Reading substitutions in a nanobody against a head-tail connector protein

The starting design is a nanobody (VHH) that sits against a helical surface of a head-tail connector protein from Limosilactobacillus. All structures and binding effects described here come from computer prediction, and none has been measured.

Target: MTVKSLTKFSADQVFMDNLKNYCKIDQNFDDDILIMMVDSAATLIATAISEGSNANLYYNEPRFKIAIMKQVKEDYYERGITADSYRPELSTGINGIINQLRSESSDEN

Starting design: QVQLVETGGGLVQPGGSLRLSCTASGFTSSINYMTWYRQAPGKQRELVAVIITKSGLTNYTDSVRGRFTISRDNTKNMVYLQMNSLKPEDTAVYYCNVGGSDSWGQGTQVTVSS

A model of the two together, with the target as the first chain:
Amino acid sequence: MTVKSLTKFSADQVFMDNLKNYCKIDQNFDDDILIMMVDSAATLIATAISEGSNANLYYNEPRFKIAIMKQVKEDYYERGITADSYRPELSTGINGIINQLRSESSDEN
Amino acid sequence: QVQLVETGGGLVQPGGSLRLSCTASGFTSSINYMTWYRQAPGKQRELVAVIITKSGLTNYTDSVRGRFTISRDNTKNMVYLQMNSLKPEDTAVYYCNVGGSDSWGQGTQVTVSS
């Protein structure tokens, strides 16, 4: 271990415990890589919602936390995602969440 | 079975650059992620960088962010670590790893000293 958290998500031990339960991880061997994956996913998802936005702005949004957990699970275990070599490498399984959050931030209703 | 070969280490002055390479072979399934670790004498091995192979997502430990870049050749089983603005505290043996495998290469020594 030696990585430092870069977002509120990976600094939140309750969130990290929930993430490990979601991923069915029973050990601490990968805690450093999980911190890195969470922070990377949070940054990329935030940018996909609003370019350049700070991921911590979404800390109180449960759908954003779910998106992080889905993305990290896929990155940690799964190669079921086929990323287009020219496109962002986020899971297609979180597109609905991203679209909802984009709509809510920019929609003039 | 899984074999990892790290190359590209050497002696360099502070502020210098090095590019490390890792070749992974002998695996039977797709590699989900690739990592670089480092271990200085008398210290625990620490994670340096990670790349998610299909998506290309990357992350770094804070001490190297902005100075090191992990990348992968999608047409080859190779991963790279570009190290710029090297500091004496970057001195270590660098190891790559694939998917949390318990197989390790010999590593490549990086020494940063004036």

Numbering is sequential along each chain, with no antibody scheme. The nanobody's Y33, in CDR1, rests on target I33, M37 and Y76, and framework L47 lies against target D32, I33 and M36. In CDR2, V50 meets target I33 and M36, I52 meets target M37, and N59 meets target M36. Every substitution is in the nanobody and is judged against the parent sequence, the best design so far.

Problem: What does T53V/L57V, in CDR2, do?

Solution: The variant is expected to be a stronger binder and becomes the parent sequence. T53 has no steady contact, whereas V53 grazes target T82. L57 only brushes target S40 and L44, whereas V57 packs against target L44 and E89. The pose shifts, adding hydrogen bonds from the nanobody's S30 backbone to target R79 and from its N32 to the target Y76 backbone, while L47 reaches target V3. The shorter residue at 57 may allow closer seating, but neither substitution is tested alone.

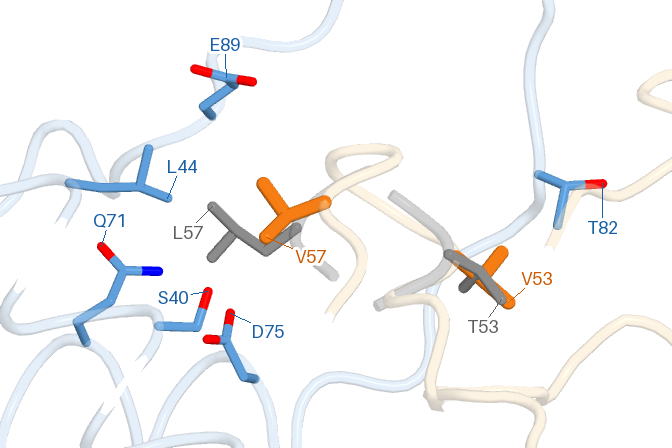
T53V/L57V near target S40, L44, T82 and E89, with old side chains gray, new ones orange and target residues blue. In every panel, a dashed line is a polar contact in that particular model; only those that persist from model to model count as bonds in the text.

Problem: How does S29F/N59Y, spanning CDR1 and CDR2, fare?

Solution: A much weaker binder is expected, with no reliable pose. S29 has no steady contact, but N59 hydrogen-bonds to the target M36 backbone and packs against target M36 and S40. Tyrosine may be too large there, although the pairing leaves the cause open.

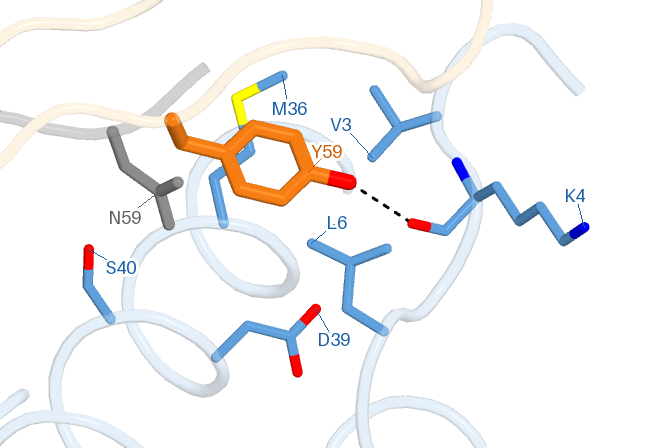
N59Y near target M36, D39 and S40.

Problem: What about S29N/N59S?

Solution: This too is expected to be a much weaker binder, and its placement is uncertain. Serine may be too short to reproduce N59's bond to the target backbone, but position 29 changes as well.

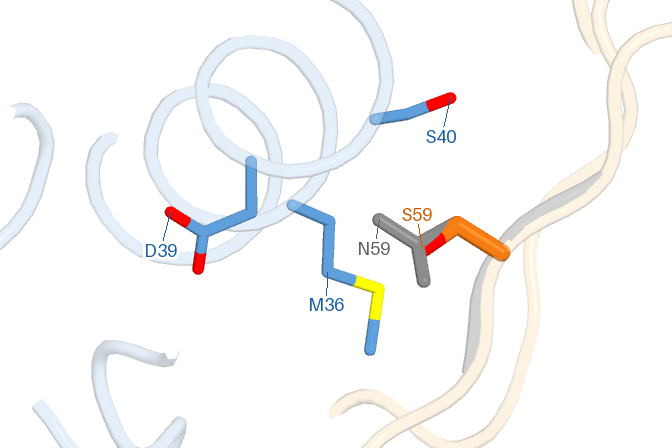
N59S overlaid on the parent's pose, near target M36, D39 and S40.

Problem: What follows from N32Q/N59D?

Solution: The prediction is a far weaker binder without a dependable pose. Both asparagines bond to the target backbone, and N32 also leans on target R79. Glutamine moves the amide farther out, and aspartate cannot donate a side-chain hydrogen bond. Either could be responsible.

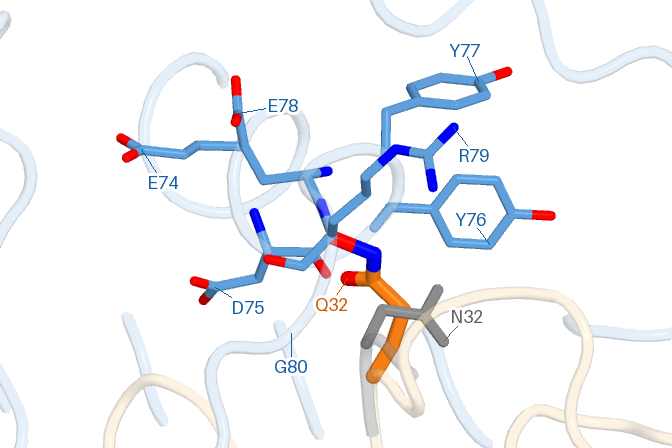
N32Q near target Y76 and R79.

Problem: How does I52K, in CDR2, compare with the parent sequence?

Solution: It is expected to be a much weaker binder, and no clear pose emerges. I52 packs against target M37 and D75. Lysine might seem a good partner for that aspartate, but the site probably needs compact nonpolar packing more than a charge.

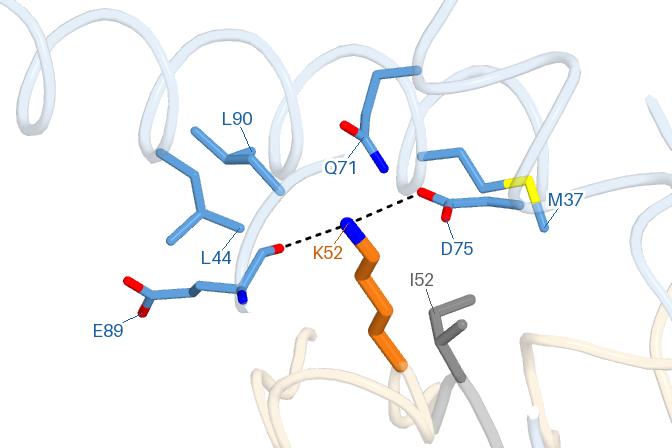
I52K near target M37, D75 and E89.

Problem: What is the effect of N32W?

Solution: Expect a far weaker binder, with no settled pose. Tryptophan's rigid rings probably cannot fit where the small amide bonds to the target Y76 backbone.

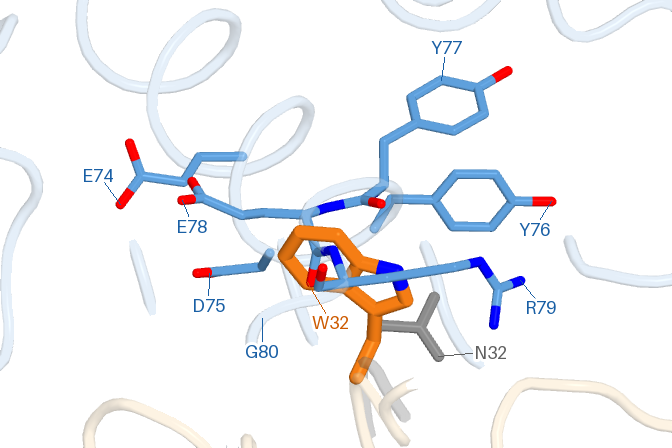
N32W overlaid on the parent's pose, near target Y76 and R79.

Problem: What happens with Y33V?

Solution: The variant is expected to be a much weaker binder and cannot be placed reliably. Tyrosine spans target I33, M37 and Y76. Valine is nonpolar but probably too small to cover that patch.

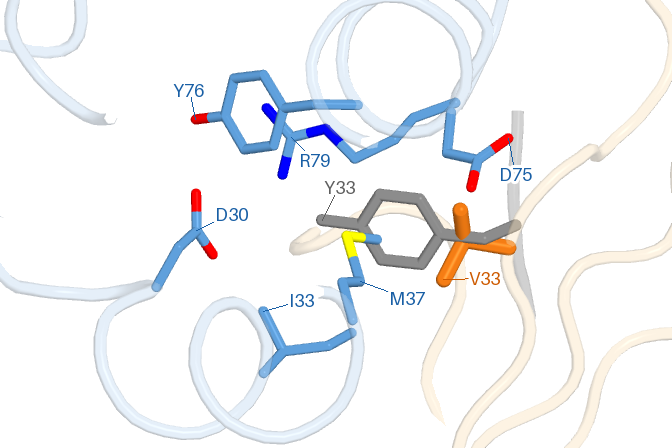
Y33V near target I33, M37 and Y76.

Problem: What does I31L, in CDR1, do?

Solution: It is expected to be a stronger binder and is carried forward. I31 only grazes target R79 and G80, whereas L31 forms a backbone-to-backbone hydrogen bond with target G80. The nanobody's S30 backbone loses its bond to target R79. Moving the side-chain branch away from the backbone may let the loop settle differently.

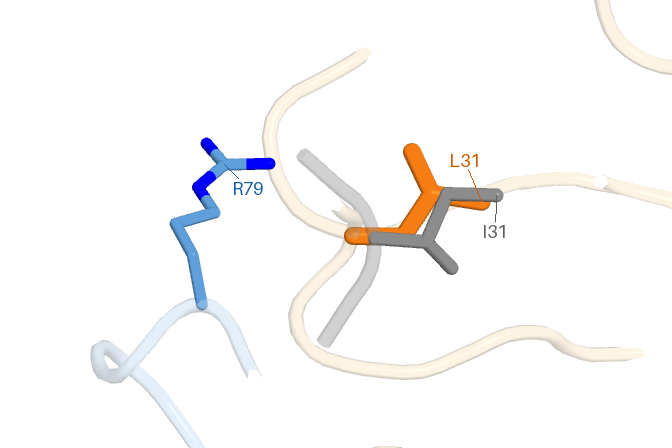
I31L near target R79.

Problem: And S30L, next door?

Solution: A weaker binder is expected, so the parent sequence stays. S30 hydrogen-bonds to the target G80 backbone, while L30 only packs against that residue. Nonpolar contact apparently does not repay the lost bond.

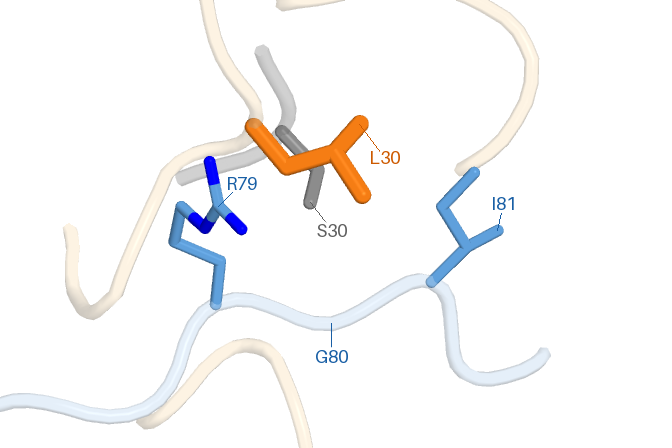
S30L near target R79, G80 and I81.

Problem: How does N32K/V57I fare?

Solution: It is expected to be a far weaker binder, lacking a trustworthy pose. Lysine replaces the amide bonded to target Y76 and brings positive charge near target R79. Isoleucine adds bulk where V57 meets target L44 and P88. This trial cannot separate the two effects.

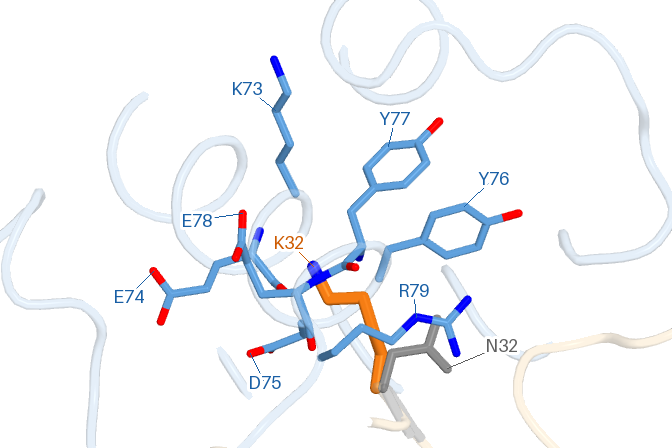
N32K overlaid on the parent's pose, near target Y76 and R79.

Problem: What comes of Y33S?

Solution: A much weaker binder is predicted, with no clear placement. Serine keeps a hydroxyl but loses the ring that covers target I33, M37 and Y76. Like valine, it probably leaves too much space unfilled.

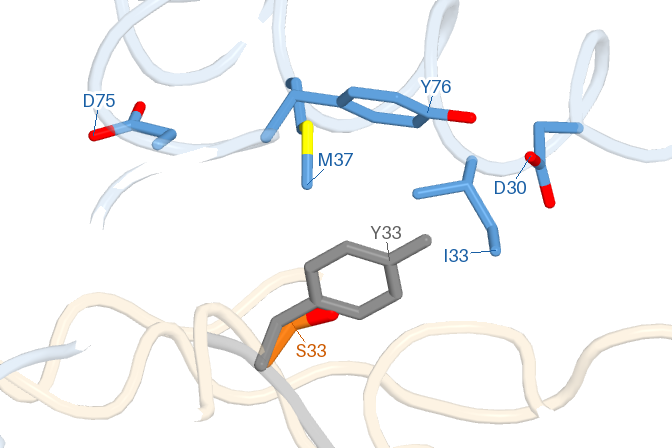
Y33S overlaid on the parent's pose, near target I33, M37 and Y76.

Problem: What does N59Y do on its own?

Solution: It is expected to be a much weaker binder, again without a reliable pose. In this parent sequence, N59 hydrogen-bonds to both target S40 and the target M36 backbone. Tyrosine alone is enough to cause the drop, which suggests that the small amide's fit matters.

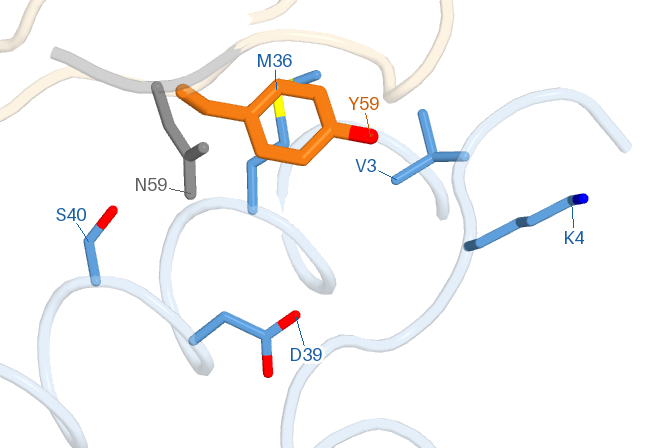
N59Y overlaid on the parent's pose, near target M36, D39 and S40.

Problem: How about N32D?

Solution: The expectation is a far weaker binder with an uncertain pose. Aspartate matches asparagine in size but lacks its NH2 group, the likely donor to the target Y76 backbone. Target E74 and D75 may also repel it.

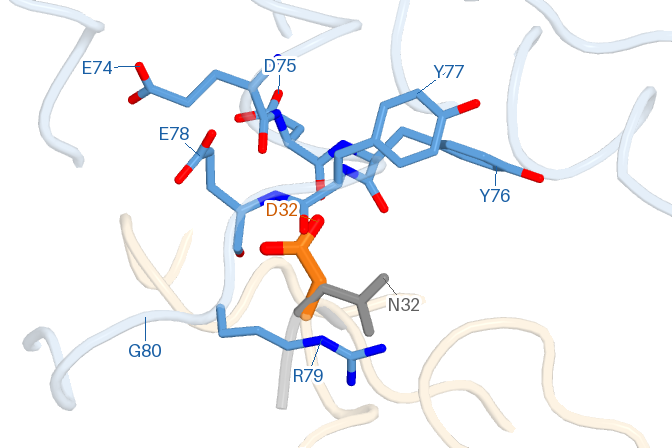
N32D overlaid on the parent's pose, near target E74, D75 and Y76.

Problem: What results from N32K/V53T?

Solution: This pair is expected to be a much weaker binder, and no pose is dependable. It removes the asparagine bonded to target Y76 and restores threonine where V53 packs against target G80. Earlier trials make position 32 the likelier cause, though lysine is not tested alone.

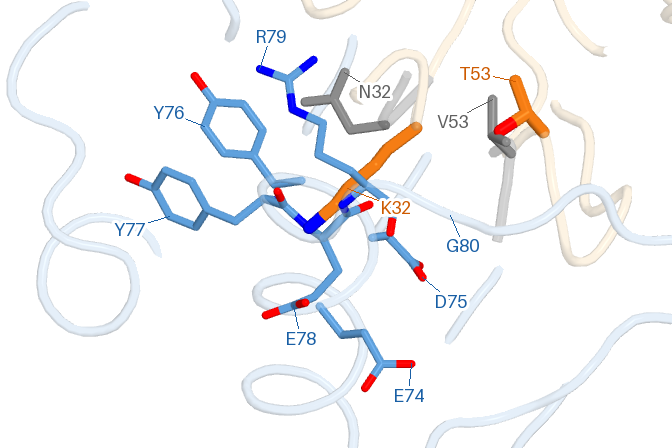
N32K/V53T overlaid on the parent's pose, near target Y76, R79 and G80.

Problem: What does S30D/T35F, both in CDR1, do?

Solution: A far weaker binder is expected, with no convincing pose. Aspartate cannot donate a hydrogen bond to the target G80 backbone as S30 probably does, and phenylalanine may crowd target I33, which T35 touches. Their separate shares are unknown.

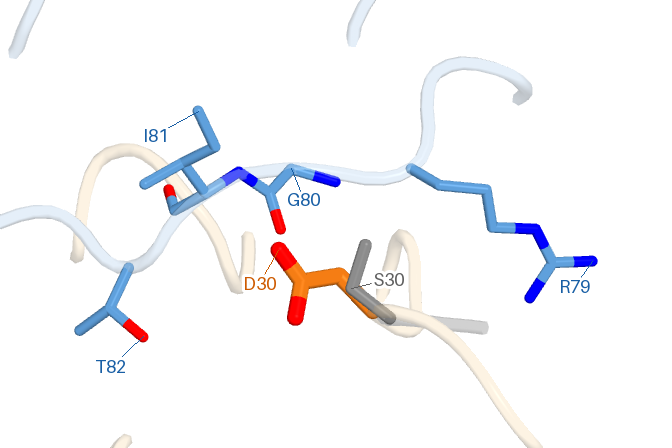
S30D overlaid on the parent's pose, near target R79, G80 and I81.

Problem: How does Y33F/V50L compare?

Solution: It is expected to be a stronger binder and becomes the parent sequence. F33 keeps tyrosine's contacts with target I33, M37 and Y76, so the hydroxyl appears dispensable. V50 touches only target M36 in the outgoing parent, whereas the longer L50 also reaches target M37.

Elsewhere, the nanobody's V53 and K54 backbones gain hydrogen bonds to target R87, and its S55 meets target E89. Packing is lost between K54 and target E74, and between V57 and target P88. Fuller coverage of the methionines may help, but the credit belongs to the pair.

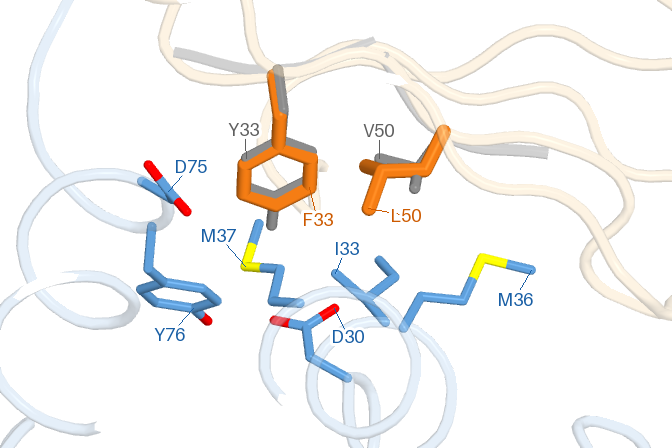
Y33F/V50L near target I33, M36, M37 and Y76.

Problem: What does N32D do in this new parent sequence?

Solution: It is expected to be a much weaker binder and is set aside. N32 packs against target Y76 and bonds to its backbone, whereas D32 merely brushes target D75. The nanobody's V53 and K54 also lose their bonds to target R87, suggesting that this asparagine helps hold the wider interface in place.

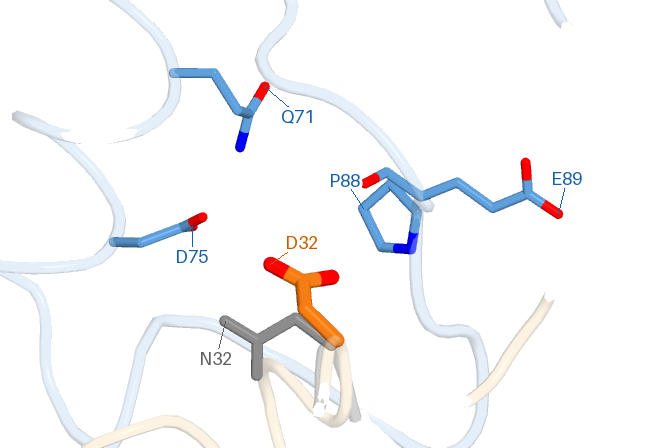
N32D with the parent laid onto the new pose, near target D75, P88 and E89.

The best design overall carries I31L/Y33F/V50L/T53V/L57V. It is expected to be a much stronger binder than the starting design, and its interface is predicted with confidence.

Final design: QVQLVETGGGLVQPGGSLRLSCTASGFTSSLNFMTWYRQAPGKQRELVALIIVKSGVTNYTDSVRGRFTISRDNTKNMVYLQMNSLKPEDTAVYYCNVGGSDSWGQGTQVTVSS

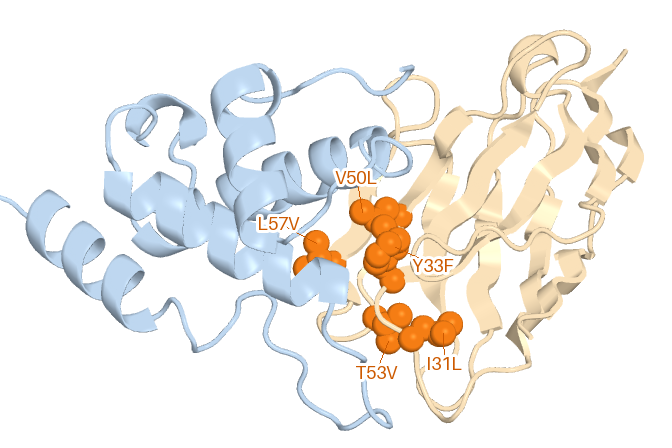
The final complex, with the target pale blue, the nanobody pale orange and side chains that differ from the start as orange spheres.

The predictions favor nonpolar coverage of the helical patch formed by target I33, M36, M37 and Y76. The nanobody supplies this with an aromatic ring at 33 and leucines at 47 and 50, supported by T35. They also favor isoleucine over lysine at 52, and the paired valines at 53 and 57, which meet target G80 and target L44 and E89, respectively.

Around that patch, the predictions favor small, precisely placed hydrogen-bonding groups: N32 for the target Y76 backbone, N59 for target S40 and the M36 backbone, and S30 with the L31 backbone for target G80. In the final model, the CDR2 backbone also bonds to target R87 and K54 forms a salt bridge with target E74, while framework R72 sits near the like charge of target R87, a possible cost that no trial tests.

The changes to avoid, on these predictions, are shrinking the ring at 33, putting lysine at 52, giving up the serine at 30 and replacing either asparagine at 32 or 59.